# Side-chain replacements in a minibinder against a bacterial DUF3303 protein

The target was a bacterial DUF3303 domain-containing protein.

Target sequence: MLFTFSWTHTPAARDVTIKQFMATGGMPPAGIDMLSRYHNVDGTGGFAICQSTDAAALASWALDWNGLIDIKIVPIMDDETISGVLGPRFA

Starting minibinder: SEALIQALLREYLRFARRRRRGGRGGREEARAKGLDLLEQFEDPNDAYEFFKRAGMALYDAGLPDLSYEAVLAYRRYQRRRRARRRRAQQ

Modelled complex:
């Protein structure tokens, strides 16, 4: 299953957040495949495209960060998957 | 286990400090050592915890190049672990 793992920086935690990212590369725990990651040019946040079937791993990753930055994890679909959902319903 | 995390963390930090004194050639050796230690954990959650603590400790010690090598070791560890899981599920 595909997810976005998005984050938004807070000014209050900027220095600690940068340190943790530099020290760990922002790498996910076992059970999550980070396929790609992008950082906003203005430094306000970013998102990663991830694959996982392990909700505990996703929660653990969020808990490593959500004391410092705002985290949003959203399940997502590719075009093939959404077409299979919409086709039968919206003919 | 916490005991294994602490033991391997001490070993890695000793190794890394020696490489700081040995110059740049030691970066590749530190990456290989990091991967070797990561593979000793049976529980991948303990490997992840070890990696996070190692990266933070190296960065705090003024060794950001070696903290980056730990990140690269962990990326390789994850790739190898995924490959093993896929074979086991065939």

However plausible, the structures and binding effects described here were computed, not measured.

## 1. Lys52Gln and Ser67Thr

In the starting binder, the first parent, Lys52 on helix 3 formed a salt bridge with target Asp64, while Ser67 on helix 4 grazed target Met22 and Ala23. Compared with the parent, this mutant showed a predicted loss of affinity.

Gln52 only brushed target Thr24 and Asp64, and Thr67 rested against Ala23. Binder Tyr48 lost its hydrogen bond to the target's Met27 backbone, and binder Met56 shifted from target Thr24 to Lys19. The missing salt bridge was a plausible cause, though this pair could not establish that.

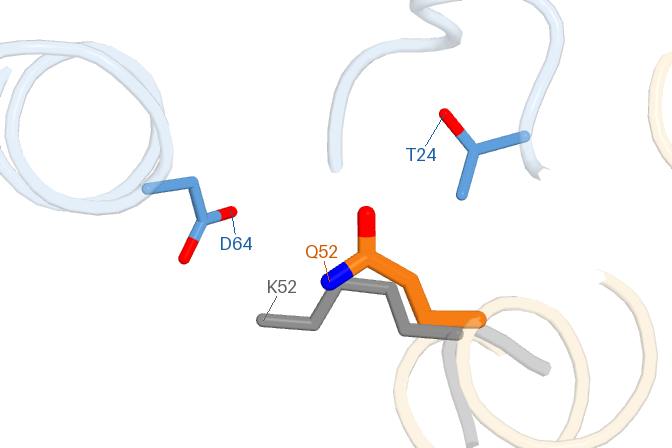
Lys52Gln near target Thr24 and Asp64, with the old side chain gray, the new one orange and target residues blue. Here and below, any dashes link polar atoms that lie close in one sampled model; a bond that most other predictions lack is treated as absent in the text.

## 2. Tyr59Gln and Asp60Phe

On helix 3, Tyr59 lay against target Lys19, Met22 and Ala23, and Asp60 formed a salt bridge with that lysine. With these replacements, predicted binding went down.

Gln59 retained Met22 and Ala23, but Phe60 found no lasting partner. Packing also lapsed between binder Met56 and target Thr24, and between binder Arg82 and target Asp33. Both replacements gave up Lys19, which probably hurt.

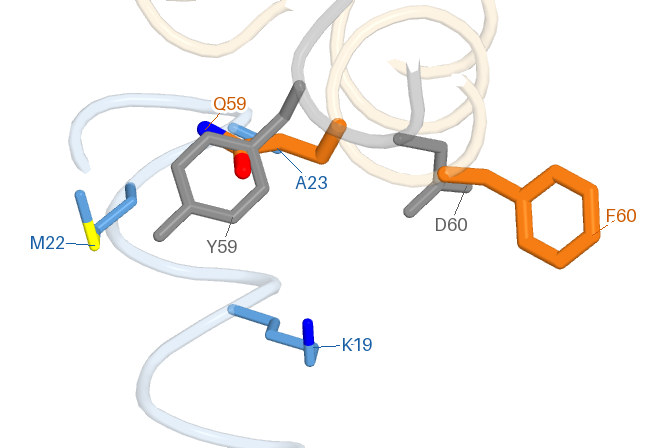
Tyr59Gln and Asp60Phe with target Lys19, Met22 and Ala23.

## 3. Gly55Phe

Gly55 on helix 3 made only glancing contact with target Ala23. Replacing it with phenylalanine greatly weakened predicted affinity.

The mutant could not be placed reliably on the target. Glycine has no side chain and lets surfaces approach closely, so a ring here probably had no room.

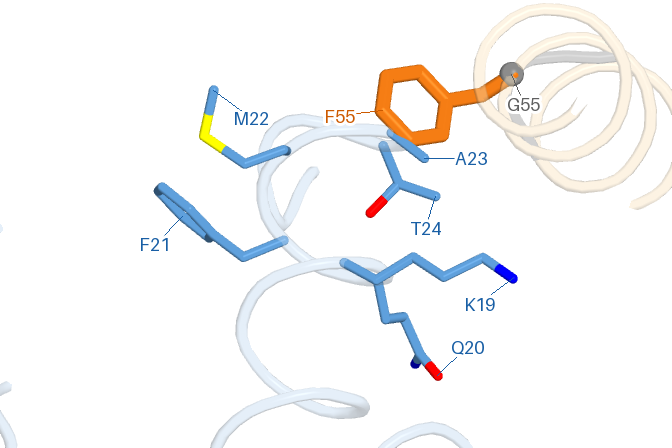
Gly55Phe laid onto the parent's pose, with target Lys19 through Thr24.

## 4. Met56Phe

Met56 on helix 3 sat against target Ala23 and Thr24. Relative to the parent, the binder carrying Met56Phe showed a gain in predicted affinity and became the new parent.

Phe56 kept those contacts and also reached target Lys19 and Gln20, while binder Ser67 gained a hydrogen bond to the Ala23 backbone. The broad, rigid ring likely covered this target helix better than flexible methionine.

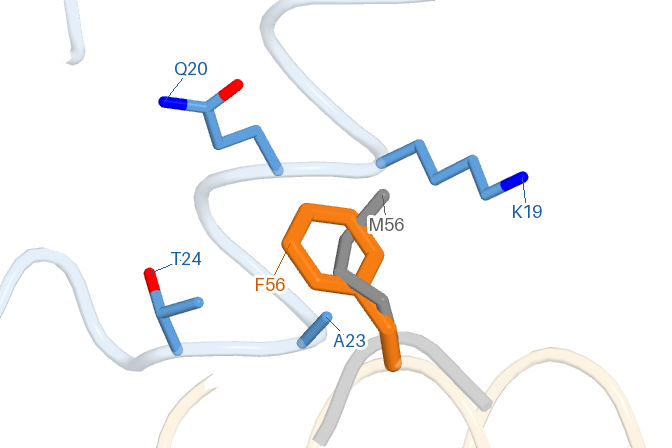
Met56Phe with target Lys19, Gln20, Ala23 and Thr24.

## 5. Ser67Thr

Ser67 now hydrogen-bonded to the backbone of target Ala23. With threonine there, modelled binding went up, and the replacement was carried forward.

Thr67 traded the hydrogen bond for packing against Ala23, so its extra methyl group may have suited that small nonpolar surface. This also pointed to Lys52Gln as the liability in mutant 1.

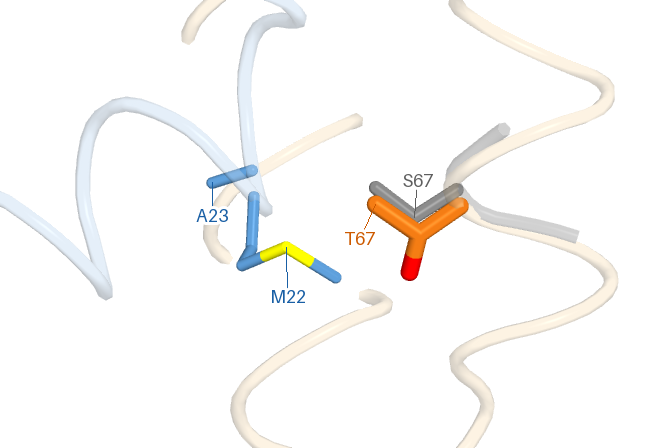
Ser67Thr with target Met22 and Ala23.

## 6. Phe56Leu and Asp60Glu

Phe56 covered target Lys19, Gln20, Ala23 and Thr24, and Asp60 paired with the charge of Lys19. Together, the replacements weakened predicted affinity.

Leu56 reached only Ala23, whereas Glu60 kept the salt bridge and added packing against Lys19. The smaller footprint at position 56 seemed the likelier cause, although neither change was tested alone.

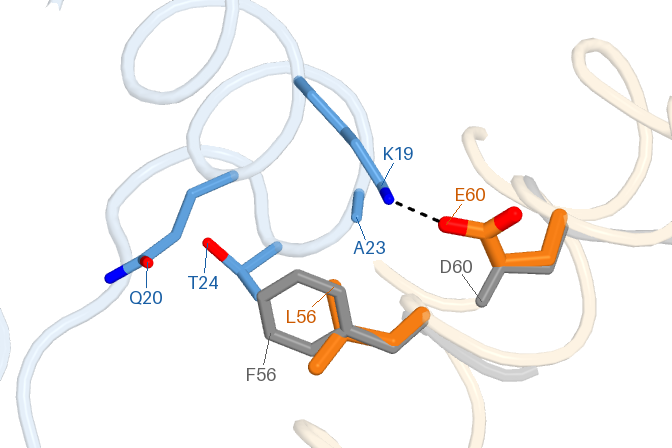
Phe56Leu and Asp60Glu with target Lys19, Gln20, Ala23 and Thr24.

## 7. Phe51Trp and Lys52Arg

Phe51 on helix 3 nestled against target Thr24 and Met27, beside the salt bridge from Lys52 to target Asp64. Against the parent, this mutant showed a large predicted loss of affinity.

No dependable bound structure emerged. Both replacements preserved the general chemistry but added bulk, suggesting crowding at either or both positions.

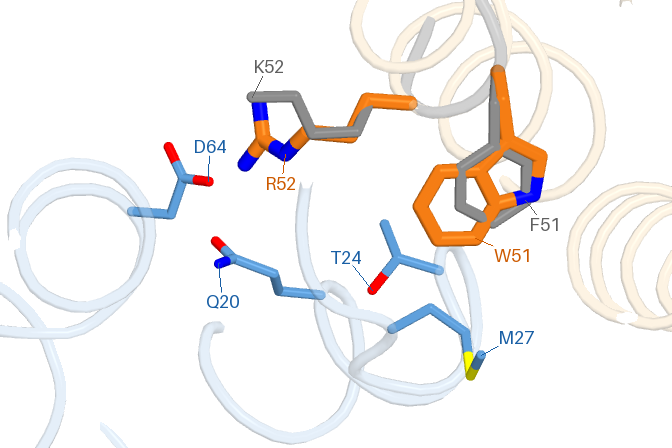
Phe51Trp and Lys52Arg with target Gln20, Thr24, Met27 and Asp64.

## 8. Lys52Gln

Lys52, still paired with target Asp64, was this time replaced by glutamine alone. Predicted binding went down.

Gln52 again merely skimmed target Thr24 and Asp64. A neutral amide cannot form a salt bridge, so this isolated change supported the idea that the charge pair mattered.

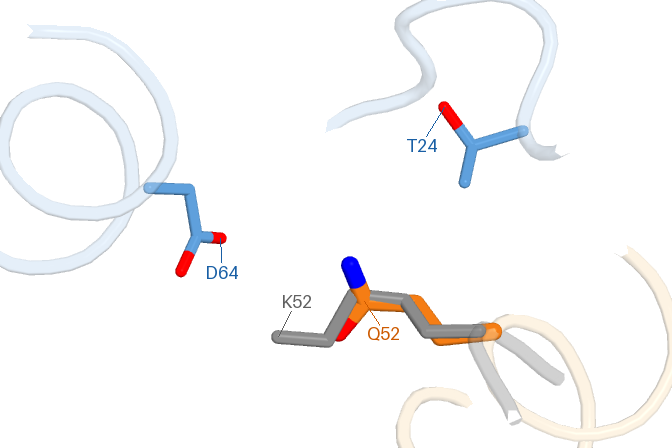
Lys52Gln with target Thr24 and Asp64.

## 9. Val71Ile and Tyr74Ile

On helix 4, Val71 touched target Thr24 and Gly25, while Tyr74 leaned on target Met27 and hydrogen-bonded to the Pro28 backbone. Isoleucine at both positions sharply weakened computed affinity.

Ile71 added contact with Met27, and Ile74 still touched Met27 but lost the hydrogen bond. Losing tyrosine's reach and hydroxyl may have been responsible, though crowding by Ile71 remained possible.

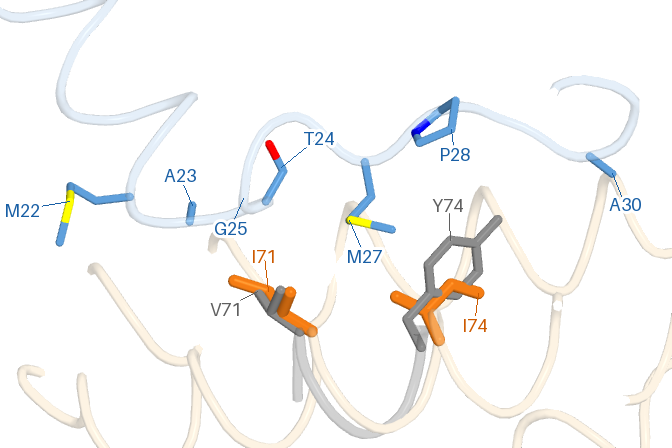
Val71Ile and Tyr74Ile with target residues including Thr24, Gly25, Met27 and Pro28.

## 10. Tyr59Trp and Gln78Leu

Tyr59 lay across target Lys19, Met22 and Ala23, and Gln78 on helix 4 hydrogen-bonded to the target's Pro28 backbone. Compared with the parent, the mutant gained predicted affinity, and both replacements were kept.

Trp59 touched the same residues as tyrosine, while Leu78 exchanged the hydrogen bond for packing against target Ala30. A salt bridge between binder Arg85 and target Asp33 disappeared. Burying more nonpolar surface may have outweighed those polar losses, but the credit belonged to the pair.

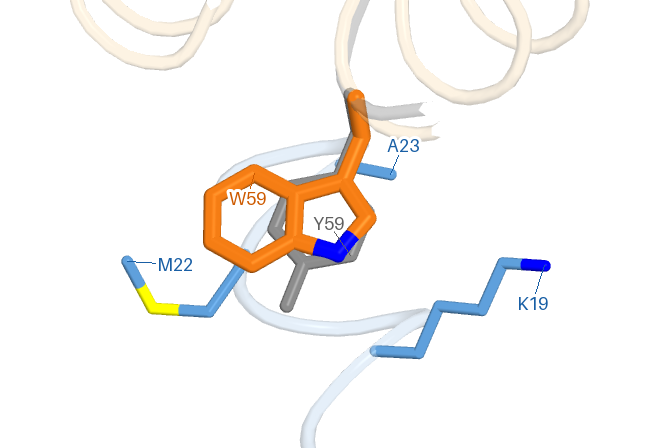
Tyr59Trp with target Lys19, Met22 and Ala23.

## 11. Lys52Asn

In the new parent, Lys52 rested on target Thr24 as well as pairing with Asp64. With asparagine there, predicted binding fell steeply.

The complex could not be modelled with confidence. Asparagine is neutral and shorter even than glutamine, so it probably supplied neither the charge nor the reach.

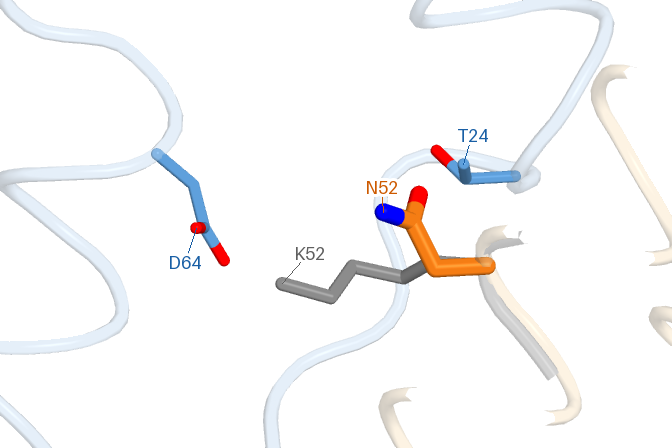
Lys52Asn laid onto the parent's pose, with target Thr24 and Asp64.

## 12. Arg86Lys

Arg86, near the end of helix 4, had no persistent contact with the target. Lysine left predicted affinity about where it was, and the parent was retained.

Lys86 found no stable partner either, as might be expected for a like-charged replacement outside the main interface.

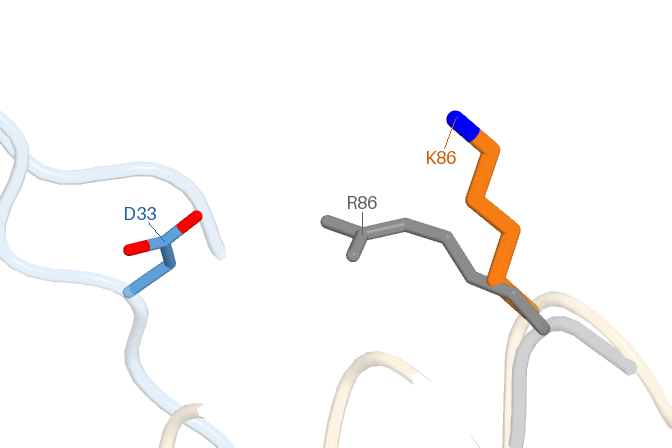
Arg86Lys with target Asp33.

## 13. Tyr48Leu

Tyr48 on helix 3 lay against target Pro28 and Pro29 and hydrogen-bonded to Asp64 and the Met27 backbone. Relative to the parent, the leucine mutant showed a large predicted loss of affinity.

Its position on the target was uncertain. Leucine offers neither an aromatic face for the prolines nor a hydroxyl for hydrogen bonding, which likely explained the loss.

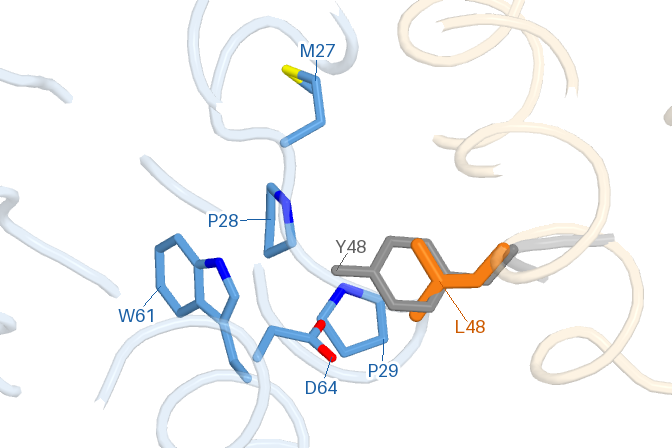
Tyr48Leu laid onto the parent's pose, with target Met27, Pro28, Pro29, Trp61 and Asp64.

## 14. Tyr74Glu

Tyr74 contacted target Met27 and hydrogen-bonded to the Pro28 backbone. With glutamate in its place, modelled binding dropped sharply.

Glu74 still touched Met27, but the hydrogen bond was gone. A carboxylate cannot donate to a backbone carbonyl, and its charge was probably unwelcome beside methionine.

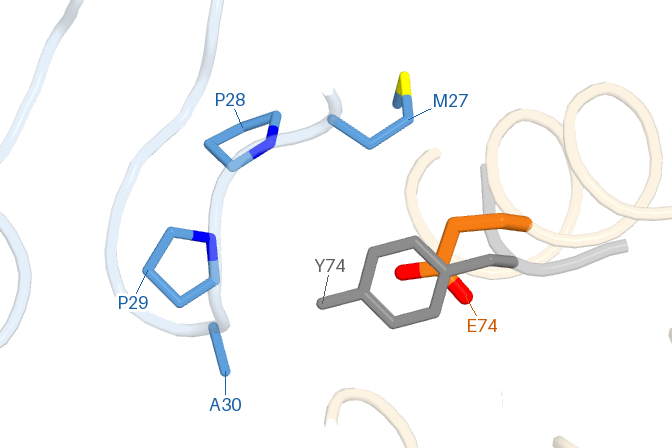
Tyr74Glu with target Met27, Pro28, Pro29 and Ala30.

## 15. Tyr48His and Arg75Phe

Tyr48 linked the target's Met27–Pro29 loop to Asp64, and Arg75 on helix 4 lay along Met27. These replacements greatly weakened predicted affinity.

No trustworthy arrangement was obtained to explain this. Histidine may have been too short to reproduce tyrosine's hydrogen bonds, but Phe75 could also have contributed.

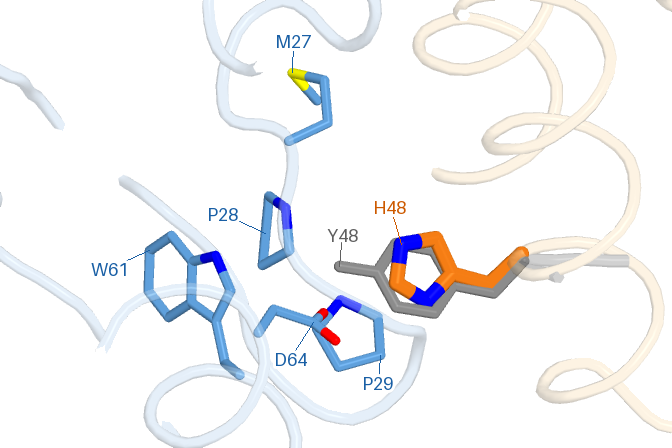
Tyr48His laid onto the parent's pose, with target Met27, Pro28, Pro29, Trp61 and Asp64.

## 16. Tyr74Phe and Leu78Ile

Tyr74 engaged target Met27 and the Pro28 backbone, while Leu78 sat against target Ala30. Compared with the parent, this mutant lost predicted affinity.

Both new side chains kept their packing partners, but the Pro28 hydrogen bond vanished. That implicated the hydroxyl, consistent with the other position 74 mutants, although isoleucine's different branching might also have mattered.

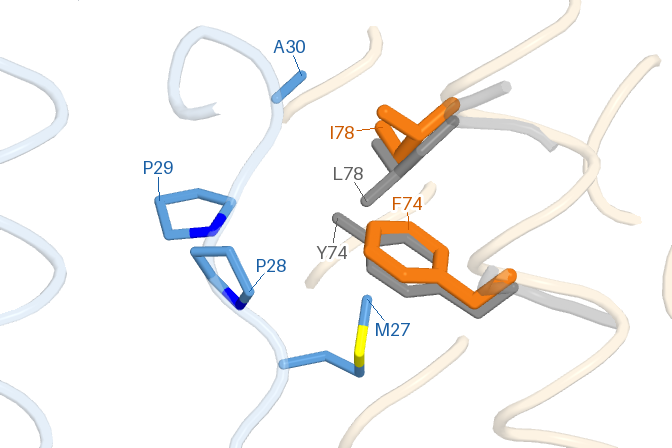
Tyr74Phe and Leu78Ile with target Met27, Pro28, Pro29 and Ala30.

## 17. Gly55Ser and Phe56Met

Gly55 just grazed target Ala23, and Phe56 spanned target Lys19, Gln20, Ala23 and Thr24. With both replaced, predicted binding went down a long way.

Ser55 gained a hydrogen bond to the Ala23 backbone, while Met56 reached only Ala23 and Thr24. Undoing mutant 4 probably explained part of the loss, and even serine may have crowded position 55.

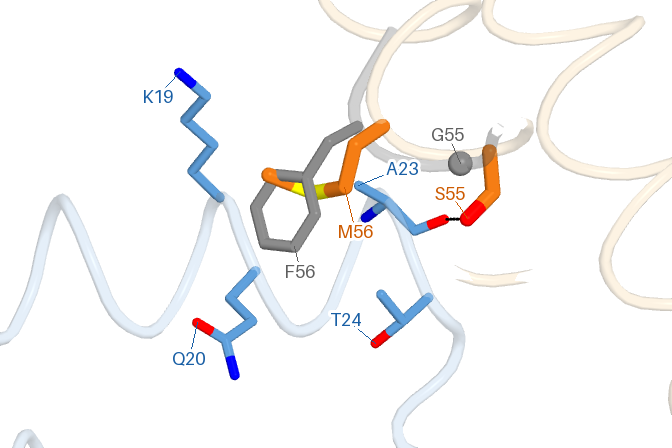
Phe56Met and Gly55Ser with target Lys19, Gln20, Ala23 and Thr24.

## The final design and what the target favors

The best design was mutant 10, carrying Met56Phe, Tyr59Trp, Ser67Thr and Gln78Leu. It was predicted to bind far better than the starting binder.

Final sequence: SEALIQALLREYLRFARRRRRGGRGGREEARAKGLDLLEQFEDPNDAYEFFKRAGFALWDAGLPDLTYEAVLAYRRYLRRRRARRRRAQQ

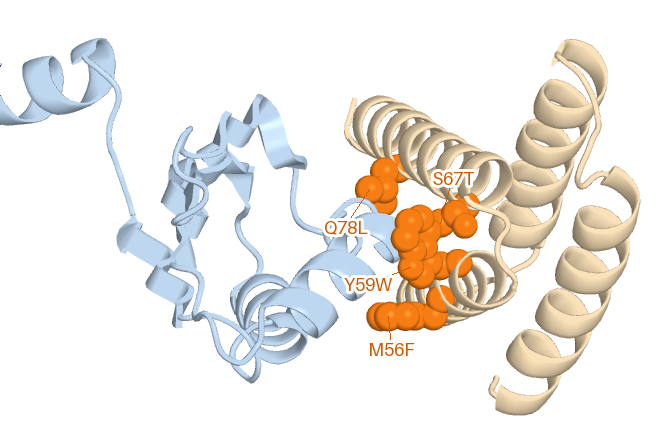
The final complex, with the target pale blue, the binder pale orange and side chains that differ from the start as orange spheres.

The predictions favored broad packing over the target helix from Lys19 to Thr24, using binder Phe56, Thr67 and an aromatic residue at 59. Trp59 helped as a pair with Leu78, which met the target loop at Ala30. They also favored specific polar anchors on the binder: tyrosines at 48 and 74 to hydrogen-bond to that loop's backbone, and lysine at 52 to reach target Asp64. Binder Phe51, Val71 and Arg75 added packing and Asp60 paired with target Lys19, but these were only replaced in combinations, so their individual requirements remained uncertain.

The predictions argued against adding a side chain at Gly55, neutralizing Lys52, enlarging positions 51 and 52 together, or giving up the ring at 56 or either anchoring tyrosine.